Mutating a minibinder against Yersinia fimbrial protein PefA

The surface that this binder covers on PefA, a fimbrial protein from Yersinia, is a stretch of beta strands and their neighboring loops. Methionine and leucine side chains lie exposed on the strands, among serines and other polar or charged residues. The binder is a helical miniprotein of 77 residues.

Target sequence: MKKSIISSVIALGVMGGSAAYAAPIDVTFTGGVTAKTCDIAVSPSPGVMGNTVDLGVVGQGQTGQPVTFALTASNATTPECVSLSAQETAEVMWLSSKMDGVGLGMTSGDATGSRVLLTSVNAKDAQVSINSANTSAAFEANKVIGDGFKFEAKLQGGQVPGKFQSVASVQVLYK

Starting binder sequence: SERKRKRFIQVVRFQIRYLETEDDPEERRFLVAIEEALRRFEERGNTIEAFFADISPFAGTPMYIQFKRLVEKALED

This is the structural model for those sequences.
Amino acid sequence: MKKSIISSVIALGVMGGSAAYAAPIDVTFTGGVTAKTCDIAVSPSPGVMGNTVDLGVVGQGQTGQPVTFALTASNATTPECVSLSAQETAEVMWLSSKMDGVGLGMTSGDATGSRVLLTSVNAKDAQVSINSANTSAAFEANKVIGDGFKFEAKLQGGQVPGKFQSVASVQVLYK
Amino acid sequence: SERKRKRFIQVVRFQIRYLETEDDPEERRFLVAIEEALRRFEERGNTIEAFFADISPFAGTPMYIQFKRLVEKALED
């Protein structure tokens, strides 16, 4: 377990040897610089906690009830968010190693063959099914500080029962 | 254009962040290839076509196809 042992280098004032002045020490400044953009987060709602959307339990071959979730500005008051207009486009992009022609397949669990059916609710062109042919949906950009970019998810049960989890990544690009 | 170049880099970095969380060996190899291609793109000013040439060994895989479609959407006006 290597996590706790770190550069305690310092334990040492080792230095001051015979020099007429103290030994130099290293000072580390750390931080980050992020791109200036209007970042999104998952809004809390029934069935949605943190970044997890709970699709419930379905029978083999059955499709569950829809769960709606929204992607909204992490901080709606930033200049990058408040300056967005309906004339700009937010491309909401999805990635999953298990995305296929139907939707998002299982990334872990036992219920092989089951899928998340993921559909946009308030995109520009209508409801867009997210799958390997349609990996993104376009929204009016100012929805990010309004109702959000809304999606609806349903669990489509396959023929193998068991636990199901699908993990996907999402990001927005403004154009 | 500079705007499209910035959009492209955003999609590449999104792909990298996604791939960094994956344990699958083929996805790890794609990550390495994309990171190297991005370095060349940024340092040498390579074209987007040259970027895709650098990752062409992955052509036809679902992850490559998925990535390429996102790039196409990002570059649309």
């Amino acid at each position: 377990m290597k996590k706790s042992i770190i550069s305690s280098v310092i334990a040492l004032g080792v230095m001051g040897g015979s020099a007429a002045y103290a030994a130099p020490i290293d000072v580390t400044f750390t931080g980050g610089v992020t791109a200036k953009t209007c970042d999104i987060a998952v809004s809390p709602s029934p069935g949605v906690m943190g970044n997890t959307v709970d699709l419930g339990v379905v029978g083999q071959g059955q499709t569950g009830q829809p769960v709606t979730f929204a992607l909204t500005a992490s901080n709606a008051t930033t200049p990058e968010c408040v300056s967005l207009s309906a004339q700009e486009t937010a491309e909401v992009m999805w990635l999953s190693s298990k995305m296929d022609g139907v939707g998002l397949g299982m990334t872990s669990g036992d219920a092989t063959g089951s899928r998340v059916l993921l559909t946009s609710v308030n995109a520009k062109d209508a409801q867009v099914s997210i799958n390997s042919a349609n990996t993104s949906a376009a929204f009016e950009a100012n929805k990010v500080i309004g109702d959000g970019f809304k999606f609806e998810a349903k669990l489509q049960g396959g023929q193998v029962p068991g636990k199901f989890q699908s993990v996907a990544s999402v990001q927005v690009l403004y154009k | 254009s500079e705007r499209k170049r910035k959009r492209f880099i955003q999609v590449v970095r999104f792909q990298i962040r996604y791939l960094e969380t994956e344990d699958d060996p083929e996805e790890r190899r794609f990550l390495v290839a994309i990171e190297e291609a991005l370095r060349r793109f940024e340092e040498r000013g390579n074209t987007i076509e040259a970027f895709f040439a650098d990752i062409s060994p992955f052509a036809g895989t679902p992850m490559y196809i998925q990535f390429k479609r996102l790039v196409e959407k990002a570059l649309e006006d």

At the start, the binder meets the target through Arg7, Val11, Phe14, Gln15 and Tyr18 in helix 1, and Gln66, Arg69, Leu70, Lys73 and Ala74 in helix 4. Each design is made from, and compared with, the best sequence so far, called the parent sequence. All structures and binding effects here come from computation, not from measurement.

1. Is a colleague right to expect that leucine in place of Arg69 weakens binding? Yes, predicted binding is far weaker. In the parent sequence, this helix 4 arginine hydrogen-bonds to the backbone of target Ser132, whereas the variant cannot be placed reliably on the target. A leucine side chain cannot donate a hydrogen bond, and it probably suits this polar target loop poorly.

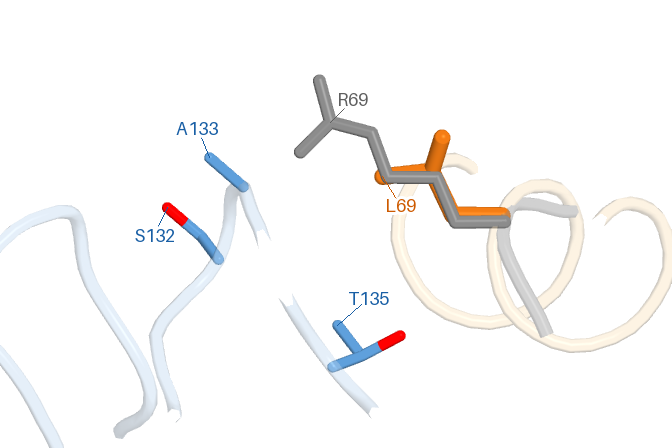
Leucine (orange) in place of binder Arg69 (gray), with target Ser132, Ala133 and Thr135 in blue. Here and below, any dashes link polar atoms that lie close in one sampled model; the discussion ignores those that don't recur across predictions.

2. With arginine in place of Lys73, is the binder predicted to hold the target less or more avidly? Much less avidly. Lys73, in helix 4, rests against target Glu91 and forms a backbone hydrogen bond with target Lys175. With arginine, no dependable binding arrangement emerges. The positive charge is preserved, and the contacts do not explain why so conservative a mutation costs so much.

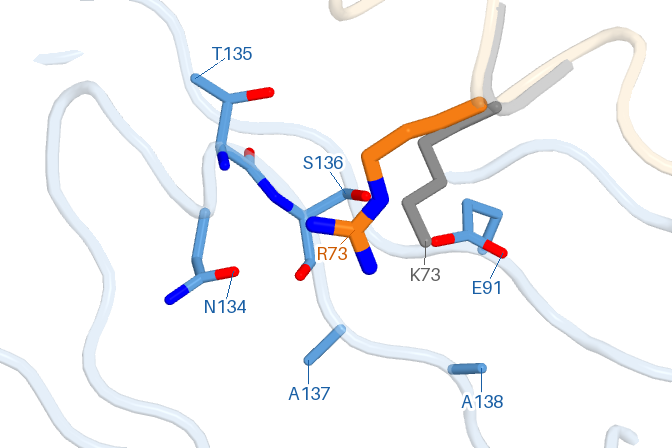
Arginine in place of binder Lys73, with target Glu91 and Asn134 through Ala138.

3. Would asparagine in place of Leu38, together with arginine in place of Lys73, make the binder better? Probably, yes: predicted binding improves, and both mutations enter the parent sequence. Arg73 keeps the backbone hydrogen bond with target Lys175 and trades the contact with target Glu91 for a hydrogen bond to target Asn134. Binder Val11 loses its contact with target Met93. Position 38, in helix 2, has no lasting contact with the target before or after, yet it is all that separates this design from design 2. Asn38 therefore helps when Arg73 is present, perhaps by altering how the helices settle together, although its effect alone is unknown.

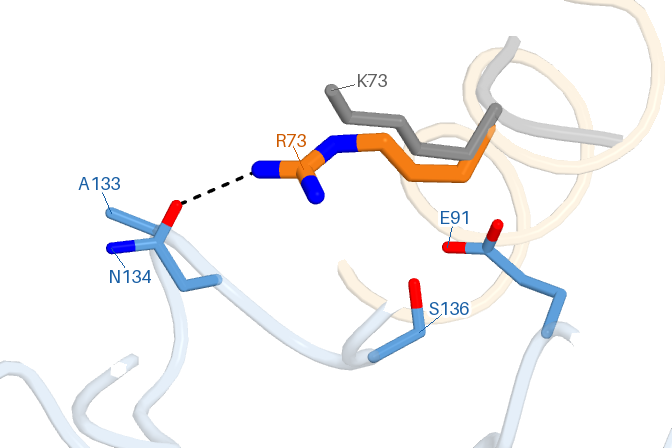
Arginine in place of binder Lys73, with target Glu91, Ala133, Asn134 and Ser136.

4. If the parent sequence acquires valine in place of Arg17 and aspartate in place of Glu22, which way would binding move? Sharply downward, the prediction says. Arg17, in helix 1, has no steady partner on the target, and Glu22, in a loop, only grazes target Ser97. These sparse contacts do not explain why the variant lacks a credible bound position. Valine's poor fit to helices may contribute, but the two mutations are not tested separately.

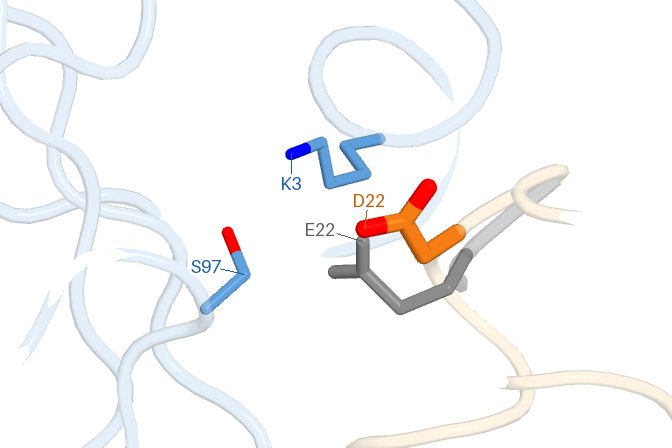
Aspartate in place of binder Glu22, with target Lys3 and Ser97.

5. Which direction does modelled binding move with phenylalanine in place of Tyr18? Upward, and Phe18 is carried forward. The tyrosine, in helix 1, lies against target Leu95 and Ser96 and hydrogen-bonds to the backbone of target Ser97. Phenylalanine lacks the hydroxyl and gives up that bond, but its ring touches all three residues. Elsewhere, binder Arg73 loses its hydrogen bond to target Asn134. Ring packing appears to matter more here than the hydroxyl, whose bond may not repay the cost of shedding water.

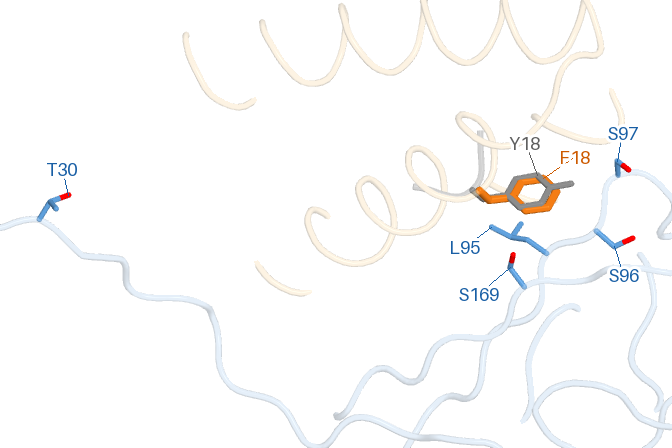
Phenylalanine in place of binder Tyr18, with target Leu95, Ser96, Ser97 and Ser169.

6. True or false: proline in place of Arg7 would favor binding. False; it is predicted to disfavor binding heavily. Arg7, in helix 1, lies along target Leu173 and Lys175, while the proline variant has no well-defined place on the target. Proline lacks both arginine's reach and the backbone NH that a helix uses for hydrogen bonding, so lost packing and a distorted helix are both plausible causes.

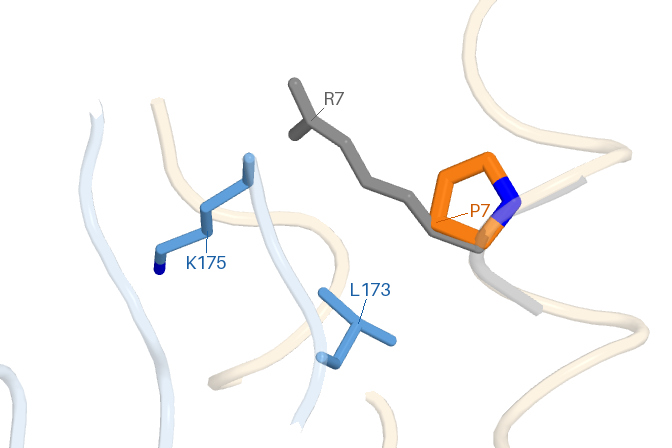
Proline in place of binder Arg7, with target Leu173 and Lys175.

7. Is it true, as a colleague thinks, that the design with serine in place of Ala74 should bind more poorly than the parent sequence? Yes, far more poorly in the prediction. The methyl group of Ala74, in helix 4, sits against target Leu173, and with serine the modelled complex becomes unreliable. The added hydroxyl is small, but a polar group may be costly beside this hydrophobic side chain.

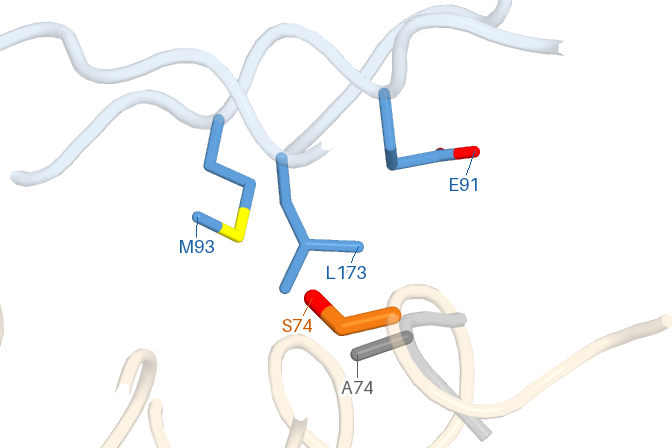
Serine in place of binder Ala74, with target Glu91, Met93 and Leu173.

8. Does lysine in place of Leu70 make computed binding less or more avid? Far less avid. Leu70 projects from helix 4 onto target Met93, Leu95 and Thr135, a largely nonpolar site. The lysine variant finds no convincing fit, probably because its charge would have to be partly buried against the methionine and leucine.

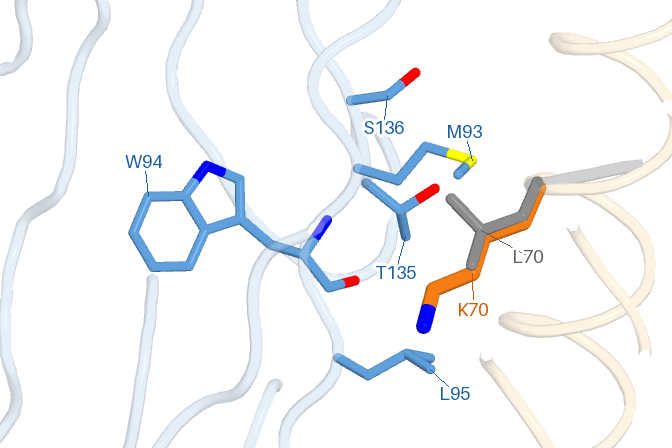
Lysine in place of binder Leu70, with target Met93, Leu95 and Thr135.

9. Would valine in place of both Phe14 and Leu70 make the binder better? Probably not; it looks far worse in the prediction. Phe14, in helix 1, spans target Met93, Leu95, Ser169, Val170 and Gln171, sharing the first two with binder Leu70. The variant's placement is too uncertain to assign new contacts. Valine is hydrophobic but shorter than either residue, so it may leave the patch underfilled. Neither mutation can be blamed individually.

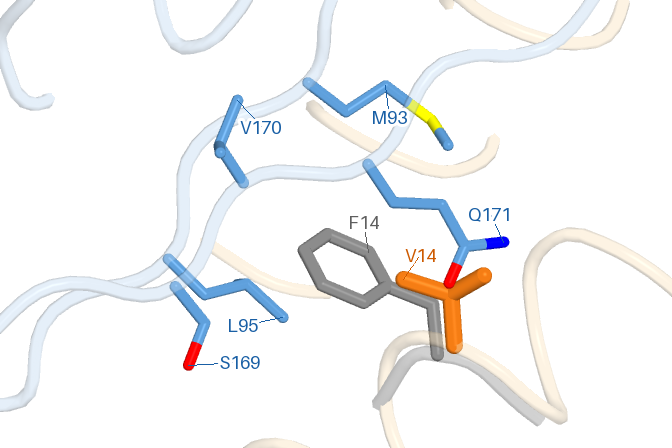
Valine in place of binder Phe14, with target Met93, Leu95 and Ser169 through Gln171.

10. Suppose the parent sequence takes glycine in place of Leu70: where would binding go? Most likely far downward, according to the computation. Glycine removes the side chain that covers target Met93, Leu95 and Thr135, and no trustworthy complex results. The likely costs are a gap in the interface and a more flexible helix 4.

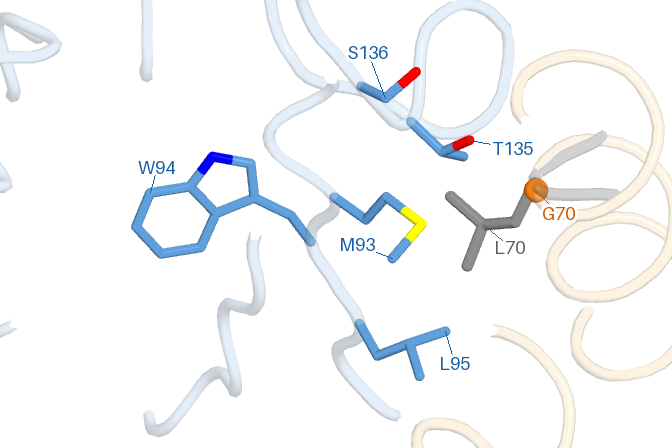
Glycine in place of binder Leu70, with target Met93, Leu95 and Thr135.

11. Which direction does predicted binding move with valine in place of Phe14 and histidine in place of Phe18? Steeply downward. In the parent sequence, these rings sit one turn apart on helix 1 and both touch target Leu95, with Phe14 extending to target Met93 and Phe18 to target Ser96 and Ser97. The variant has no settled orientation on the target. Shrinking one side chain and making the other more polar probably breaks up a continuous nonpolar face, though each mutation's share is unknown.

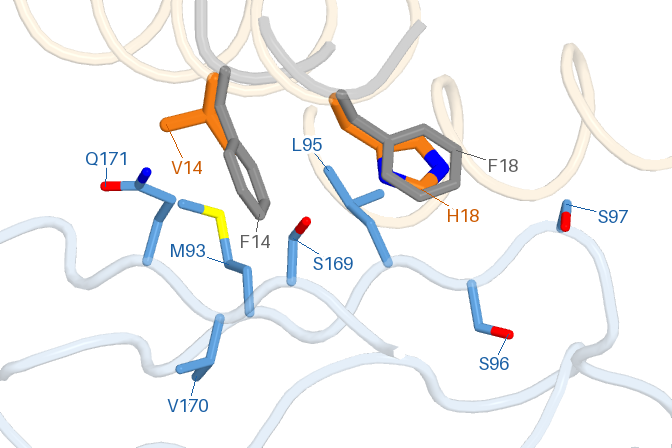
Valine and histidine in place of binder Phe14 and Phe18, with target Met93, Leu95, Ser97 and Ser169.

12. True or false: relative to the parent sequence, threonine in place of Leu70 would favor binding. False; computed binding is much weaker. Leucine's contacts with target Met93, Leu95 and Thr135 give way to an interface that cannot be modelled with confidence. Threonine is shorter, branches next to the backbone and carries a hydroxyl, any of which could suit this site poorly.

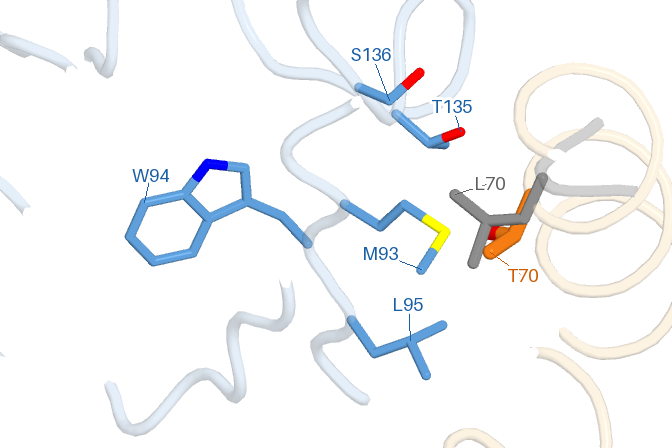
Threonine in place of binder Leu70, with target Met93, Leu95 and Thr135.

13. Is a colleague right to expect poorer binding with leucine in place of Phe14 and histidine in place of Gln66? Yes, and the predicted loss is large. Phe14 covers the target strands around Met93 and Val170, while Gln66, in helix 4, touches target Leu95 and hydrogen-bonds to the backbone of target Ser96. No reliable placement emerges for the variant. Leucine may not replace a broad, flat ring, and histidine may miss the backbone bond, but this design cannot separate those possibilities.

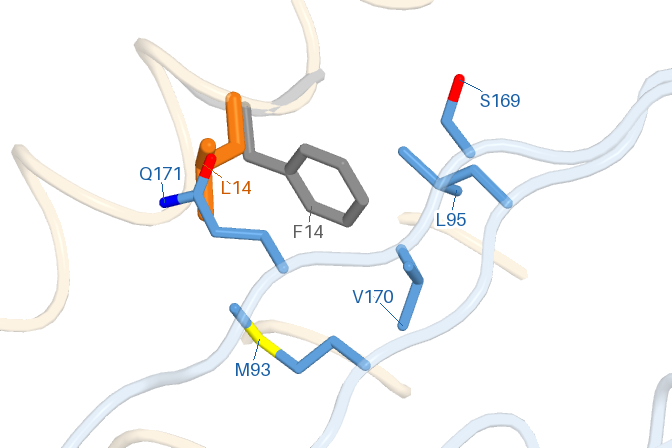
Leucine in place of binder Phe14, with target Met93, Leu95 and Ser169 through Gln171.

14. Is the design with lysine in place of Ala59 expected to bind less or more avidly? About equally avidly, so the parent sequence keeps alanine. Position 59 lies in a binder loop, and neither side chain makes sustained contact with the target. The lysine presumably points into solvent, where a charge is easily accommodated.

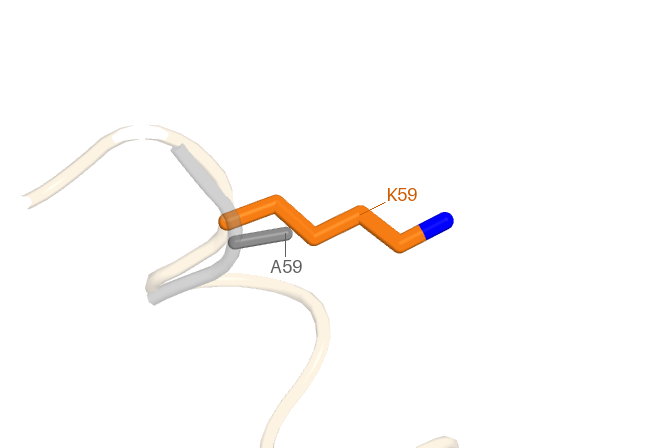
Lysine in place of binder Ala59, with no target residue near enough to be drawn.

15. Would isoleucine in place of Leu70 improve the binder? Probably not; predicted binding is weaker, though the drop is smaller than with lysine, glycine or threonine. Isoleucine still meets target Met93, Leu95 and Thr135, so a change of partners is not the explanation. Matching leucine's size and hydrophobicity seems to preserve the interface, while branching closer to the backbone may make the fit less snug.

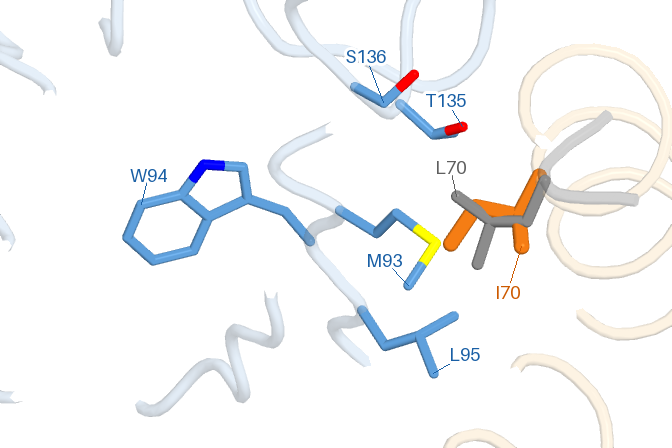
Isoleucine in place of binder Leu70, with target Met93, Leu95 and Thr135.

16. If the parent sequence acquires glutamine in place of Glu22, which way would computed binding move? Upward, most likely, and Gln22 is kept. This loop position only brushes target Ser97 with either side chain. The new contacts appear in helix 1: binder Gln10 hydrogen-bonds to target Gln171 and to the backbone of target Val172, and binder Phe18 now reaches target Ser169. Removing the negative charge may let the helix seat a little differently, although the contacts at position 22 do not show how.

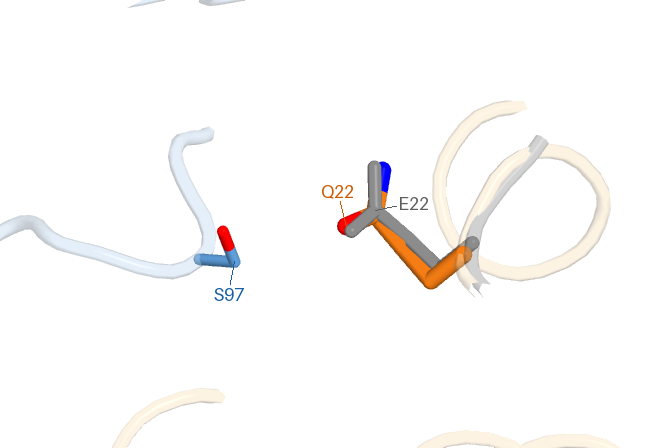
Glutamine in place of binder Glu22, with target Ser97.

17. With Gln22 now in the parent sequence, which direction does predicted binding move with lysine in place of Leu70? Far downward. Leu70 still lies on target Met93, Leu95 and Thr135, and the lysine variant again has no dependable bound position. As in design 8, a charge seems poorly tolerated on this nonpolar patch.

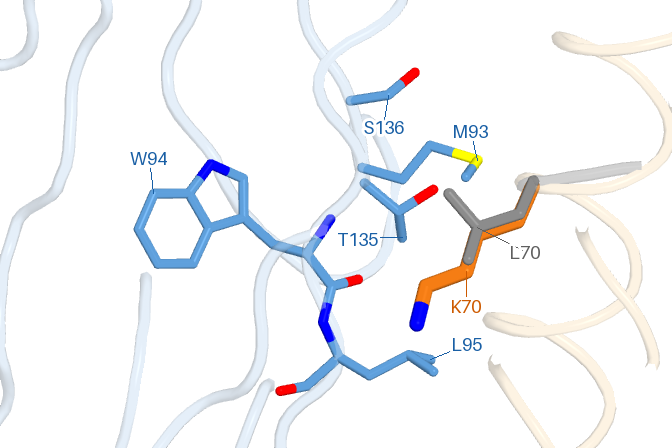
Lysine in place of binder Leu70, with target Met93, Trp94, Leu95, Thr135 and Ser136.

18. True or false: glutamate in place of Ala74 would favor binding. False; it strongly disfavors binding in the prediction. In this parent sequence, Ala74 makes only light contact with target Leu173 and Lys175, yet the variant cannot be positioned with any certainty. Glutamate may crowd the site or be repelled by target Glu91. Since the small, neutral serine also fares badly, the simplest shared inference is that this spot disfavors polar side chains.

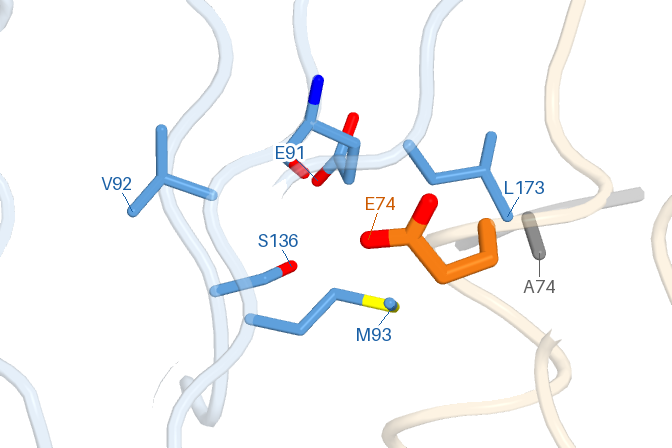
Glutamate in place of binder Ala74, with target Glu91, Met93 and Leu173.

The best sequence overall is that of design 16: SERKRKRFIQVVRFQIRFLETQDDPEERRFLVAIEEANRRFEERGNTIEAFFADISPFAGTPMYIQFKRLVERALED

It carries phenylalanine in place of Tyr18, glutamine in place of Glu22, asparagine in place of Leu38 and arginine in place of Lys73. It is predicted to bind far better than the starting binder, and its interface is modelled with confidence.

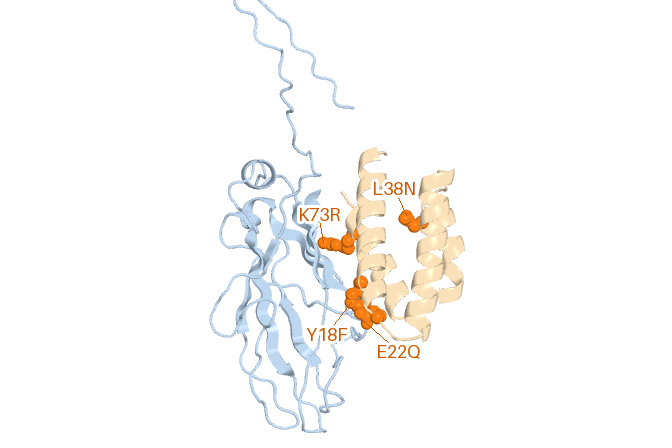
The whole final complex, with the target in pale blue, the binder in pale orange and the side chains that differ from the start as orange spheres.

Against this target, the predictions favor well-fitted hydrophobic side chains over target Met93 and Leu95. On the binder, that means leucine at position 70, where even isoleucine falls short, and phenylalanine rather than tyrosine at 18. Phe14 also appears worth keeping, although it is only ever changed alongside another residue. Beside target Leu173, the small nonpolar Ala74 is preferred to serine or glutamate.

Around that center, the favored binder uses long polar side chains. Arg7 lies along target Leu173 and Lys175, Gln10 hydrogen-bonds to target Gln171 and Val172, and Gln15 touches target Leu95. Gln66 bonds to the backbone of target Ser96, and Arg69 now rests on target Thr135. Arg73 forms a salt bridge with target Glu91, and both it and binder Glu76 make backbone hydrogen bonds with target Lys175. Residues with little or no contact matter too: Arg73 is favored only in company with Asn38, and glutamine is preferred to glutamate at 22.

The predictions argue against charged, polar or undersized side chains at binder position 70, polar ones at 74, leucine at 69 and proline at 7. They also disfavor valine at 17 combined with aspartate at 22, and every tested pair of mutations that removes the ring of Phe14.